Nanobody design notes: a PLP-dependent aminotransferase-fold enzyme

The target was a bacterial aminotransferase class I/II-fold enzyme that uses pyridoxal phosphate; the sequence may be one domain of it.
Target sequence: ATLAAALRAIEVLKEEPQRAQNLQHNVEFFLNALHAEGVEAYSPTAIIPIIIGDEQSALQVADELLANGVLAPAIRYPTVAKGTARLRVALMATHTEAELSQTAKLIGAAIRKYKK
Starting nanobody, the first working design: QVQLVESGGGLVQAGGSLRLSCAASGNTAGIVAMGWYRQTPGSQRELVATIIRRGPSLAGNTNYVDSVKGRFTISGDNAKNTVYLQMSSLKPEDTAVYYCNLLYIDEEDEEEYDYWGQGTQVTVSS

Predicted structure:
Amino acid sequence: ATLAAALRAIEVLKEEPQRAQNLQHNVEFFLNALHAEGVEAYSPTAIIPIIIGDEQSALQVADELLANGVLAPAIRYPTVAKGTARLRVALMATHTEAELSQTAKLIGAAIRKYKK
Amino acid sequence: QVQLVESGGGLVQAGGSLRLSCAASGNTAGIVAMGWYRQTPGSQRELVATIIRRGPSLAGNTNYVDSVKGRFTISGDNAKNTVYLQMSSLKPEDTAVYYCNLLYIDEEDEEEYDYWGQGTQVTVSS
């Protein structure tokens, strides 16, 4: 029992660094995928803000992304000042590169479509 | 935690140029982006230009609203924690208060924060 508990604790500790590494990889991959689509973004965390500015444009982009299965809500007044809207993308360690690539393409297309 | 000071505004004839600057002080480790917004009375702030961090640098990763492309250039000086907006071929419709913005992510709570300068008036006469 004591040995089994110690082995289980070791396995959990190994898994936590692996999940963190996977998440960091996903962040780096996604930022590069966004850049390839002409979308400049950066974050030191898995929460990726994508600056839009215009509130109506941000809402239109978020709505189109949602219609295509991408949850990237528009953060706007009153959470932020009017005219300073952005998308908020939350990445997870379980996101695949294929999902991230597709998401970046959809974001790029939507931004170009509703750009003021 | 972070303070921004803009300068460089003023009155200029149409077709002229101005250079705005924005110096950031305080804890700059969480800076994601800096940029310029403008506002006329009775309207919301309009995004003008942004520069996005890429690794340790605020250089080369820029975006502009269509109305200023080819006329305005945003750039960064990391040694001075300062961003600039070079405005050329100015038009009366560029008249506004220009605000420096800094988008910050706090790694501890993963929340986004906006820091704003006080604004600098740009007036373009015809």
All structures and binding outcomes below were calculated; none was measured. Residues are numbered sequentially along each chain.

1. The first mutant combined R54->L in CDR2 with L103->T and E107->W in CDR3. R54 hydrogen-bonded to the target's H35, L103 lay against its P49, I51 and R86, and E107 touched its P44 and T45. The verdict on R54->L, L103->T and E107->W was strongly reduced predicted binding, so the working design was kept. The model could not place the mutant reliably, leaving no new contacts to read. Threonine is less greasy than leucine, which may have weakened the hold on P49 and I51.

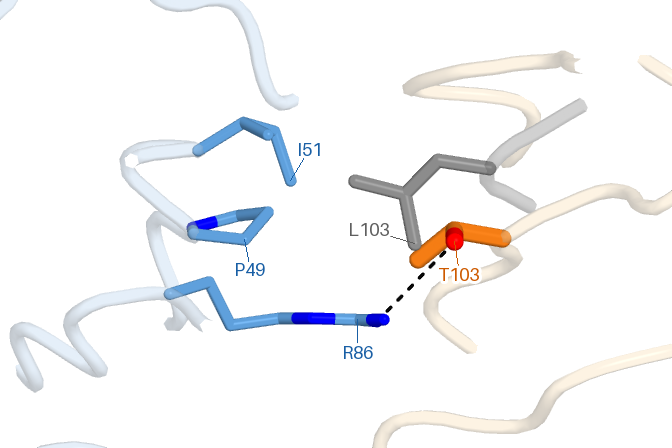
L103->T with target residues P49, I51 and R86; the old side chain is gray, the new one orange and the target blue. Dashes in these pictures mark polar contacts in a single prediction; a bond that most other predictions lack is treated as absent in the text.

2. This mutant carried I52->T in CDR2, with E110->G and D114->F in CDR3. I52 sat against the target's E40, A41 and Y42, E110 against its T45 and I47, and D114 formed a salt bridge with its R86. For the three changes together, predicted binding to the target was far lower, and none was carried forward. No trustworthy placement emerged. One possible cause is that phenylalanine cannot replace aspartate's charge opposite R86.

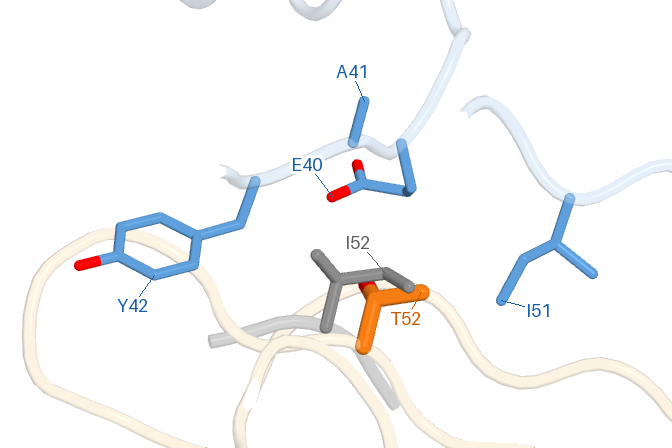
I52->T with target residues E40, A41, Y42 and I51.

3. Here V32->I in CDR1 joined I52->V in CDR2 and I105->A in CDR3. V32 touched the target's Y42, I52 its E40, A41 and Y42, and I105 its P44, T45 and P49. Taken together, the changes appeared to favor binding in the prediction, by a clear margin, and all three entered the working design. I32 now reached the target's P49 as well as Y42, V52 kept its neighbors, and A105 met only P44. The backbone of E110 gained a hydrogen bond to the target's R88, and E112 was now salt-bridged to R88 instead of R86. The slightly larger I32 may have helped through its added contact, though the three effects could not be separated.

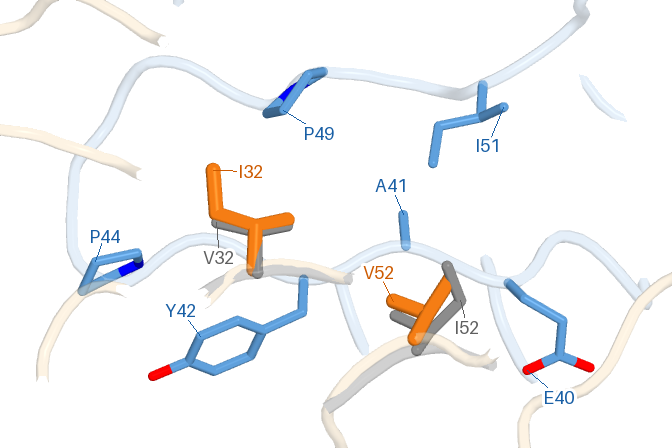
I52->V and V32->I with target residues E40, A41, Y42, P44, P49 and I51.

4. The next mutant had R53->G in CDR2, plus L103->G and E112->I in CDR3. R53 lay against the target's Y42, L103 against its P49, I51 and R86, and E112 touched P49 while salt-bridged to R88. Note on this trio: predicted binding went down steeply, and the working design stood. The modelled complex was too uncertain to show contacts. Glycine has no side chain, so G103 probably gave up the greasy contact that L103 had supplied.

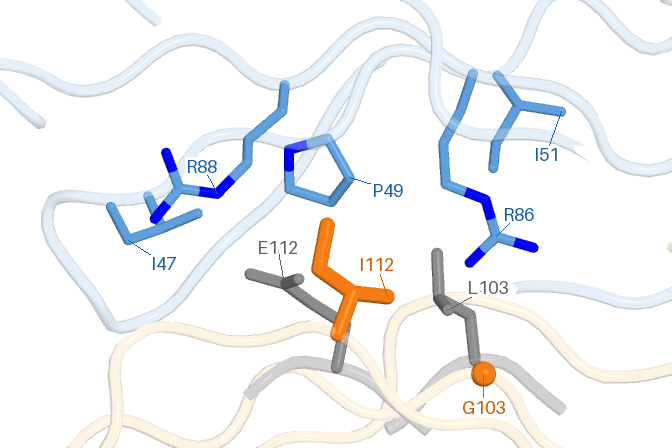
E112->I and L103->G with target residues I47, P49, I51, R86 and R88.

5. I32->V in CDR1 came with R53->E in CDR2 and E112->R in CDR3. I32 touched the target's Y42 and P49, R53 its Y42, and E112 its P49 and, by salt bridge, R88. The verdict on I32->V, R53->E and E112->R was much reduced predicted binding, and the changes were dropped. The mutant had no dependable position on the target. R112 would have put a positive charge near the target's own R88, a likely source of repulsion.

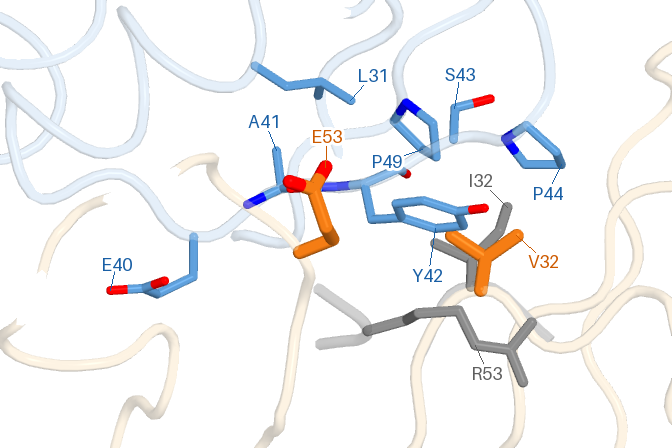
R53->E and I32->V, laid onto the earlier design's pose, with target residues including E40, Y42, P44 and P49.

6. This mutant paired I31->T in CDR1 with V52->F in CDR2 and D114->G in CDR3. I31 only grazed the target's Y42, V52 rested on its E40, A41 and Y42, and D114 was salt-bridged to its R86. For this set, predicted binding to the target was far lower, so the working design did not change. Its interface could not be modelled with confidence. G114 could not keep the charge pairing with R86, which may have contributed.

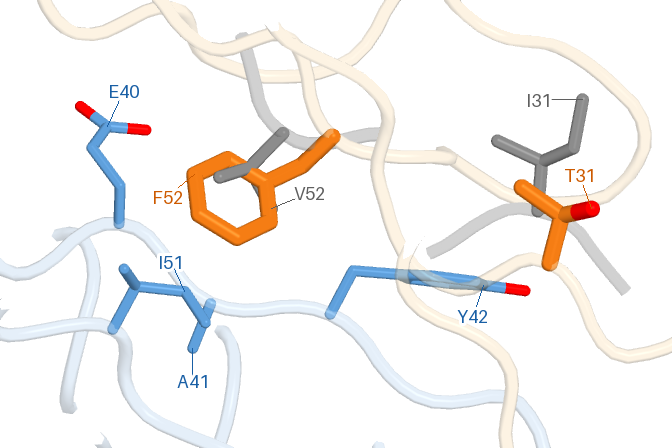
V52->F and I31->T with target residues E40, A41, Y42 and I51.

7. G55->N in CDR2 was tested with L103->H and A105->F in CDR3. G55 made slight contact with the target's Y42, L103 lay on its P49, I51 and R86, and A105 touched its P44. Taken together, these changes appeared to disfavor binding strongly in the prediction, and none was kept. The calculation did not settle on a pose. Phenylalanine is far bulkier than alanine, so F105 may have crowded the loop near P44.

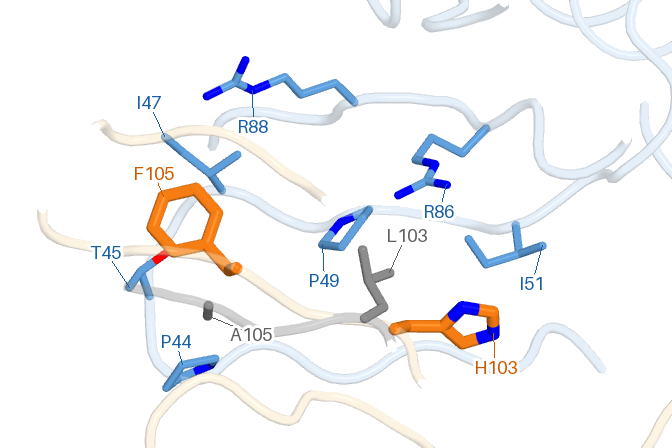
L103->H and A105->F with target residues including P44, T45, P49, I51 and R86.

8. G55->N returned, now with L103->Y and E112->D in CDR3. G55 grazed the target's Y42, L103 sat on its P49, I51 and R86, and E112 contacted P49 and paired with R88. Note on the combination: predicted binding went down by a large amount, and the working design was retained. Again the mutant's contacts could not be assigned. Y103 was larger and more polar than leucine, perhaps a poor match for that mostly greasy patch.

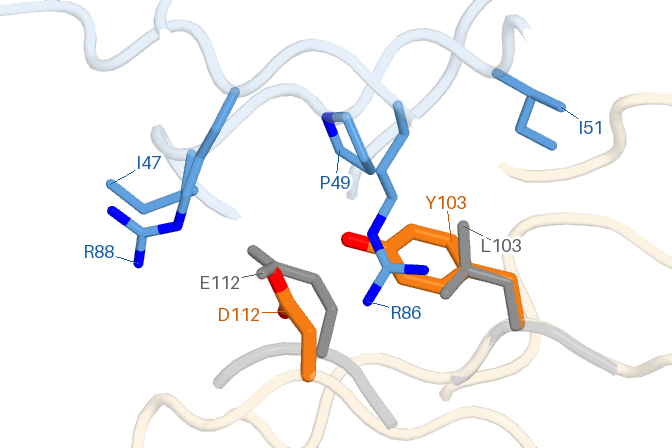
L103->Y and E112->D, laid onto the earlier design's pose, with target residues I47, P49, I51, R86 and R88.

9. L103->Y and E112->D were tried again, this time with V52->A in CDR2. V52 lay against the target's E40, A41 and Y42; L103 and E112 had the same contacts as before, with P49, I51 and R86 for the first and P49 and R88 for the second. The verdict on this mutant was severely reduced predicted binding, and nothing was carried forward. No reliable complex was found. Alanine is smaller than valine, so A52 may have covered less of the target.

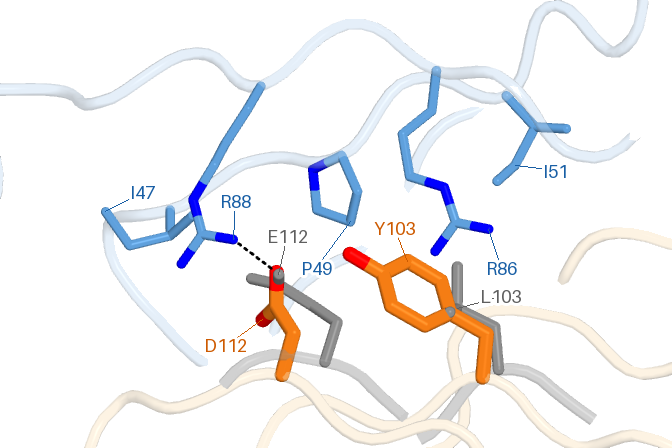
L103->Y and E112->D with target residues I47, P49, I51, R86 and R88.

10. R53->S in CDR2 was joined by L103->F and E110->R in CDR3. R53 touched the target's Y42, L103 its P49, I51 and R86, and E110 used its backbone to hydrogen-bond to R88. For these changes, predicted binding to the target was much lower, leaving the working design in place. The binding position was unresolved. R110 would have added positive charge close to the target's R88, which may have been unfavorable.

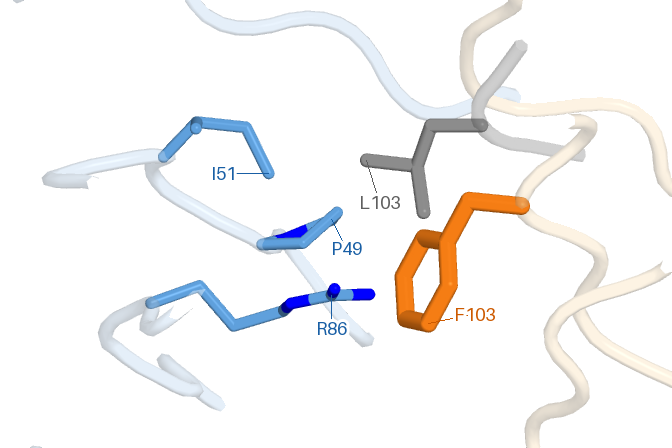
L103->F with target residues P49, I51 and R86.

11. R53->Y in CDR2 accompanied A105->L and E107->L in CDR3. R53 sat against the target's Y42, A105 against its P44, and E107 against its T45. Taken together, the changes appeared to disfavor binding by a wide margin in the prediction, and they were set aside. This time the contacts could be read: Y53 hardly met Y42, L105 reached T45 and I47, and L107 touched P44. N61 gained a hydrogen bond to the target's E40, while L47 and T50 lost their contacts with its G53 and I51. These mixed gains and losses do not explain so large a drop.

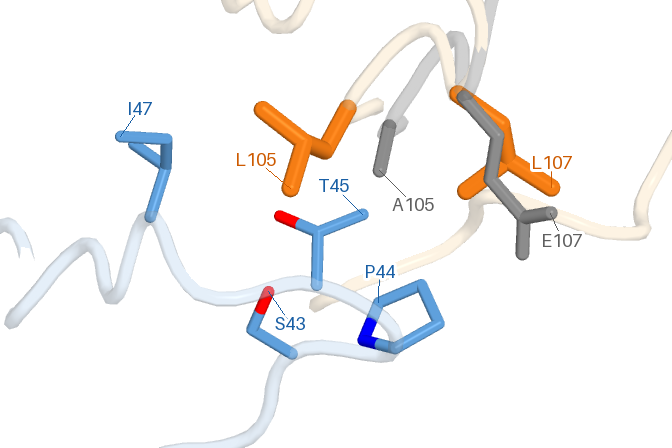
A105->L and E107->L with target residues S43, P44, T45 and I47.

12. R53->E in CDR2 was combined with E107->Y and E112->Y in CDR3. R53 touched the target's Y42, E107 its T45, and E112 its P49, with a salt bridge to R88. Note on R53->E, E107->Y and E112->Y: predicted binding went down heavily, and the working design remained. The modelled pose was not dependable, so no contacts were available to say which change did the harm.

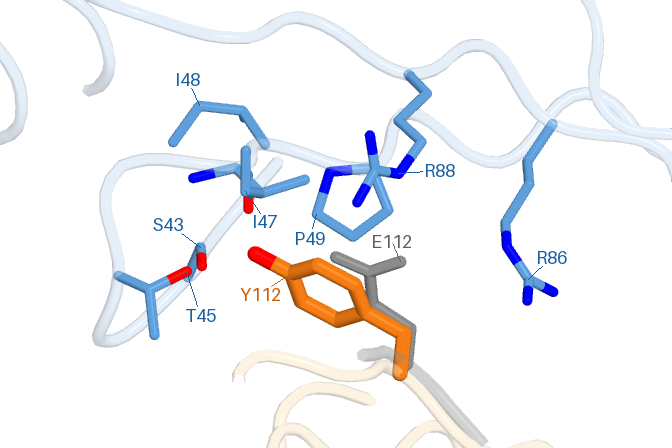
E112->Y, laid onto the earlier design's pose, with target residues including T45, I47, P49, R86 and R88.

13. I31->E in CDR1 was tested with L103->F and E107->P in CDR3. I31 brushed the target's Y42, L103 lay on its P49, I51 and R86, and E107 touched its T45. The verdict on this trio was greatly reduced predicted binding, and none of it was adopted. The model gave no firm placement. Proline restricts the backbone, so P107 may have disturbed the loop's shape.

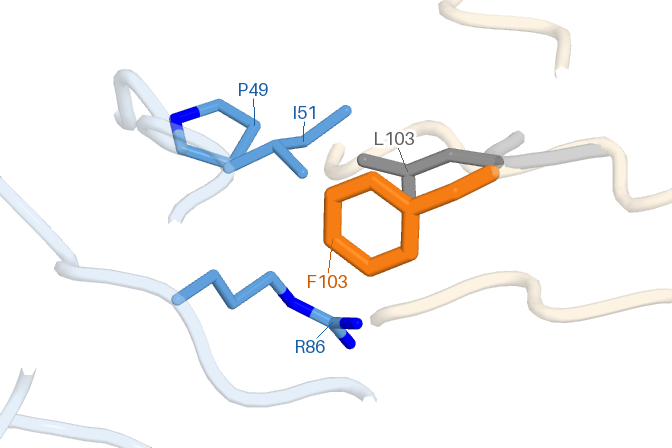
L103->F, laid onto the earlier design's pose, with target residues P49, I51 and R86.

14. I32->V in CDR1 came with Y104->L and E112->D in CDR3. I32 touched the target's Y42 and P49, Y104 had no lasting contact with it, and E112 met P49 and paired with R88. For this mutant, predicted binding to the target was lower, a plain loss, and the working design stayed. V32 still met Y42 and P49 and added S43, while D112 kept P49 and formed salt bridges with both R86 and R88. L47 and T50 lost their contacts with the target's G53 and I51. The gains around D112 leave the loss largely unexplained.

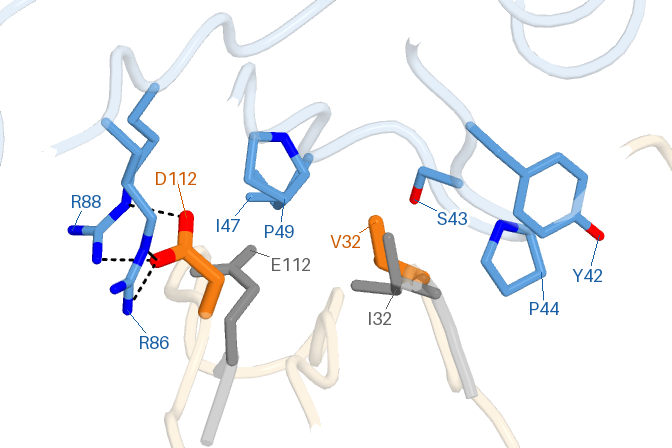
E112->D and I32->V with target residues Y42, S43, P44, I47, P49, R86 and R88.

15. The last mutant held T50->L in CDR2, with L103->I and E112->W in CDR3. T50 touched the target's I51, L103 its P49, I51 and R86, and E112 its P49, with a salt bridge to R88. Taken together, these changes appeared to favor binding strongly in the prediction, and all three were carried forward. The pose shifted. L50 stayed on I51, I103 moved to T84 and R86, and W112 spread over I47, P49, I75, R86 and R88. The large aromatic surface of W112 may have more than offset the lost salt bridge, but no mutant tested it alone.

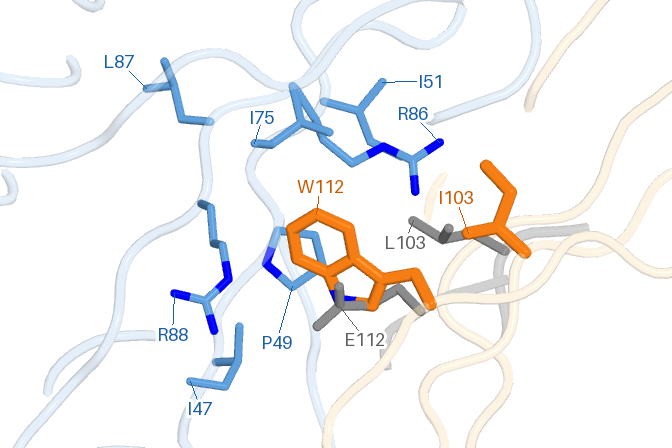
E112->W and L103->I with target residues I47, P49, I51, I75, R86, L87 and R88.

The final working design, predicted to bind far better than the start, carried V32->I, T50->L, I52->V, L103->I, I105->A and E112->W.
Final sequence: QVQLVESGGGLVQAGGSLRLSCAASGNTAGIIAMGWYRQTPGSQRELVALIVRRGPSLAGNTNYVDSVKGRFTISGDNAKNTVYLQMSSLKPEDTAVYYCNLIYADEEDEEWYDYWGQGTQVTVSS

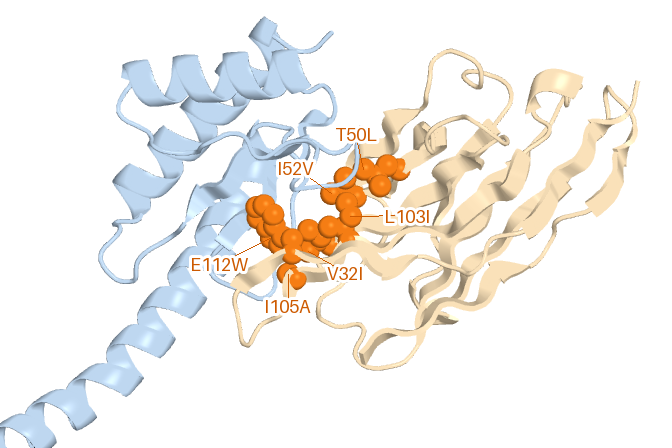
The whole final complex, with the target pale blue, the binder pale orange and the side chains that differ from the start as orange spheres.

What this target wants from a binder

The predictions favored a broad, mostly greasy contact made by CDR3 and supported by CDR1 and CDR2. Position 112 suited tryptophan, lying over the target's I47, P49 and I75 beside R86 and R88. Size or greasiness alone was not shown to be enough there, since mutants with tyrosine or isoleucine did poorly, as did those with arginine or aspartate. Position 103 favored leucine or isoleucine; mutants with glycine, threonine, histidine, phenylalanine or tyrosine all lost.

Small A105 near the target's P44 was favored over leucine or phenylalanine. At 52, medium-sized valine appeared in the better designs, while threonine, alanine and phenylalanine appeared only in losing ones. I32 suited the patch at Y42 and P49, and L50 the one at I51. Arginine was best kept at 53, beside Y42, and at 54, where the final model paired it with the target's E40. E107 and E110 were also best left alone. Extra positive charge near R86 and R88 looked worth avoiding. Because every mutant combined three changes, these are leanings for each position, not isolated effects.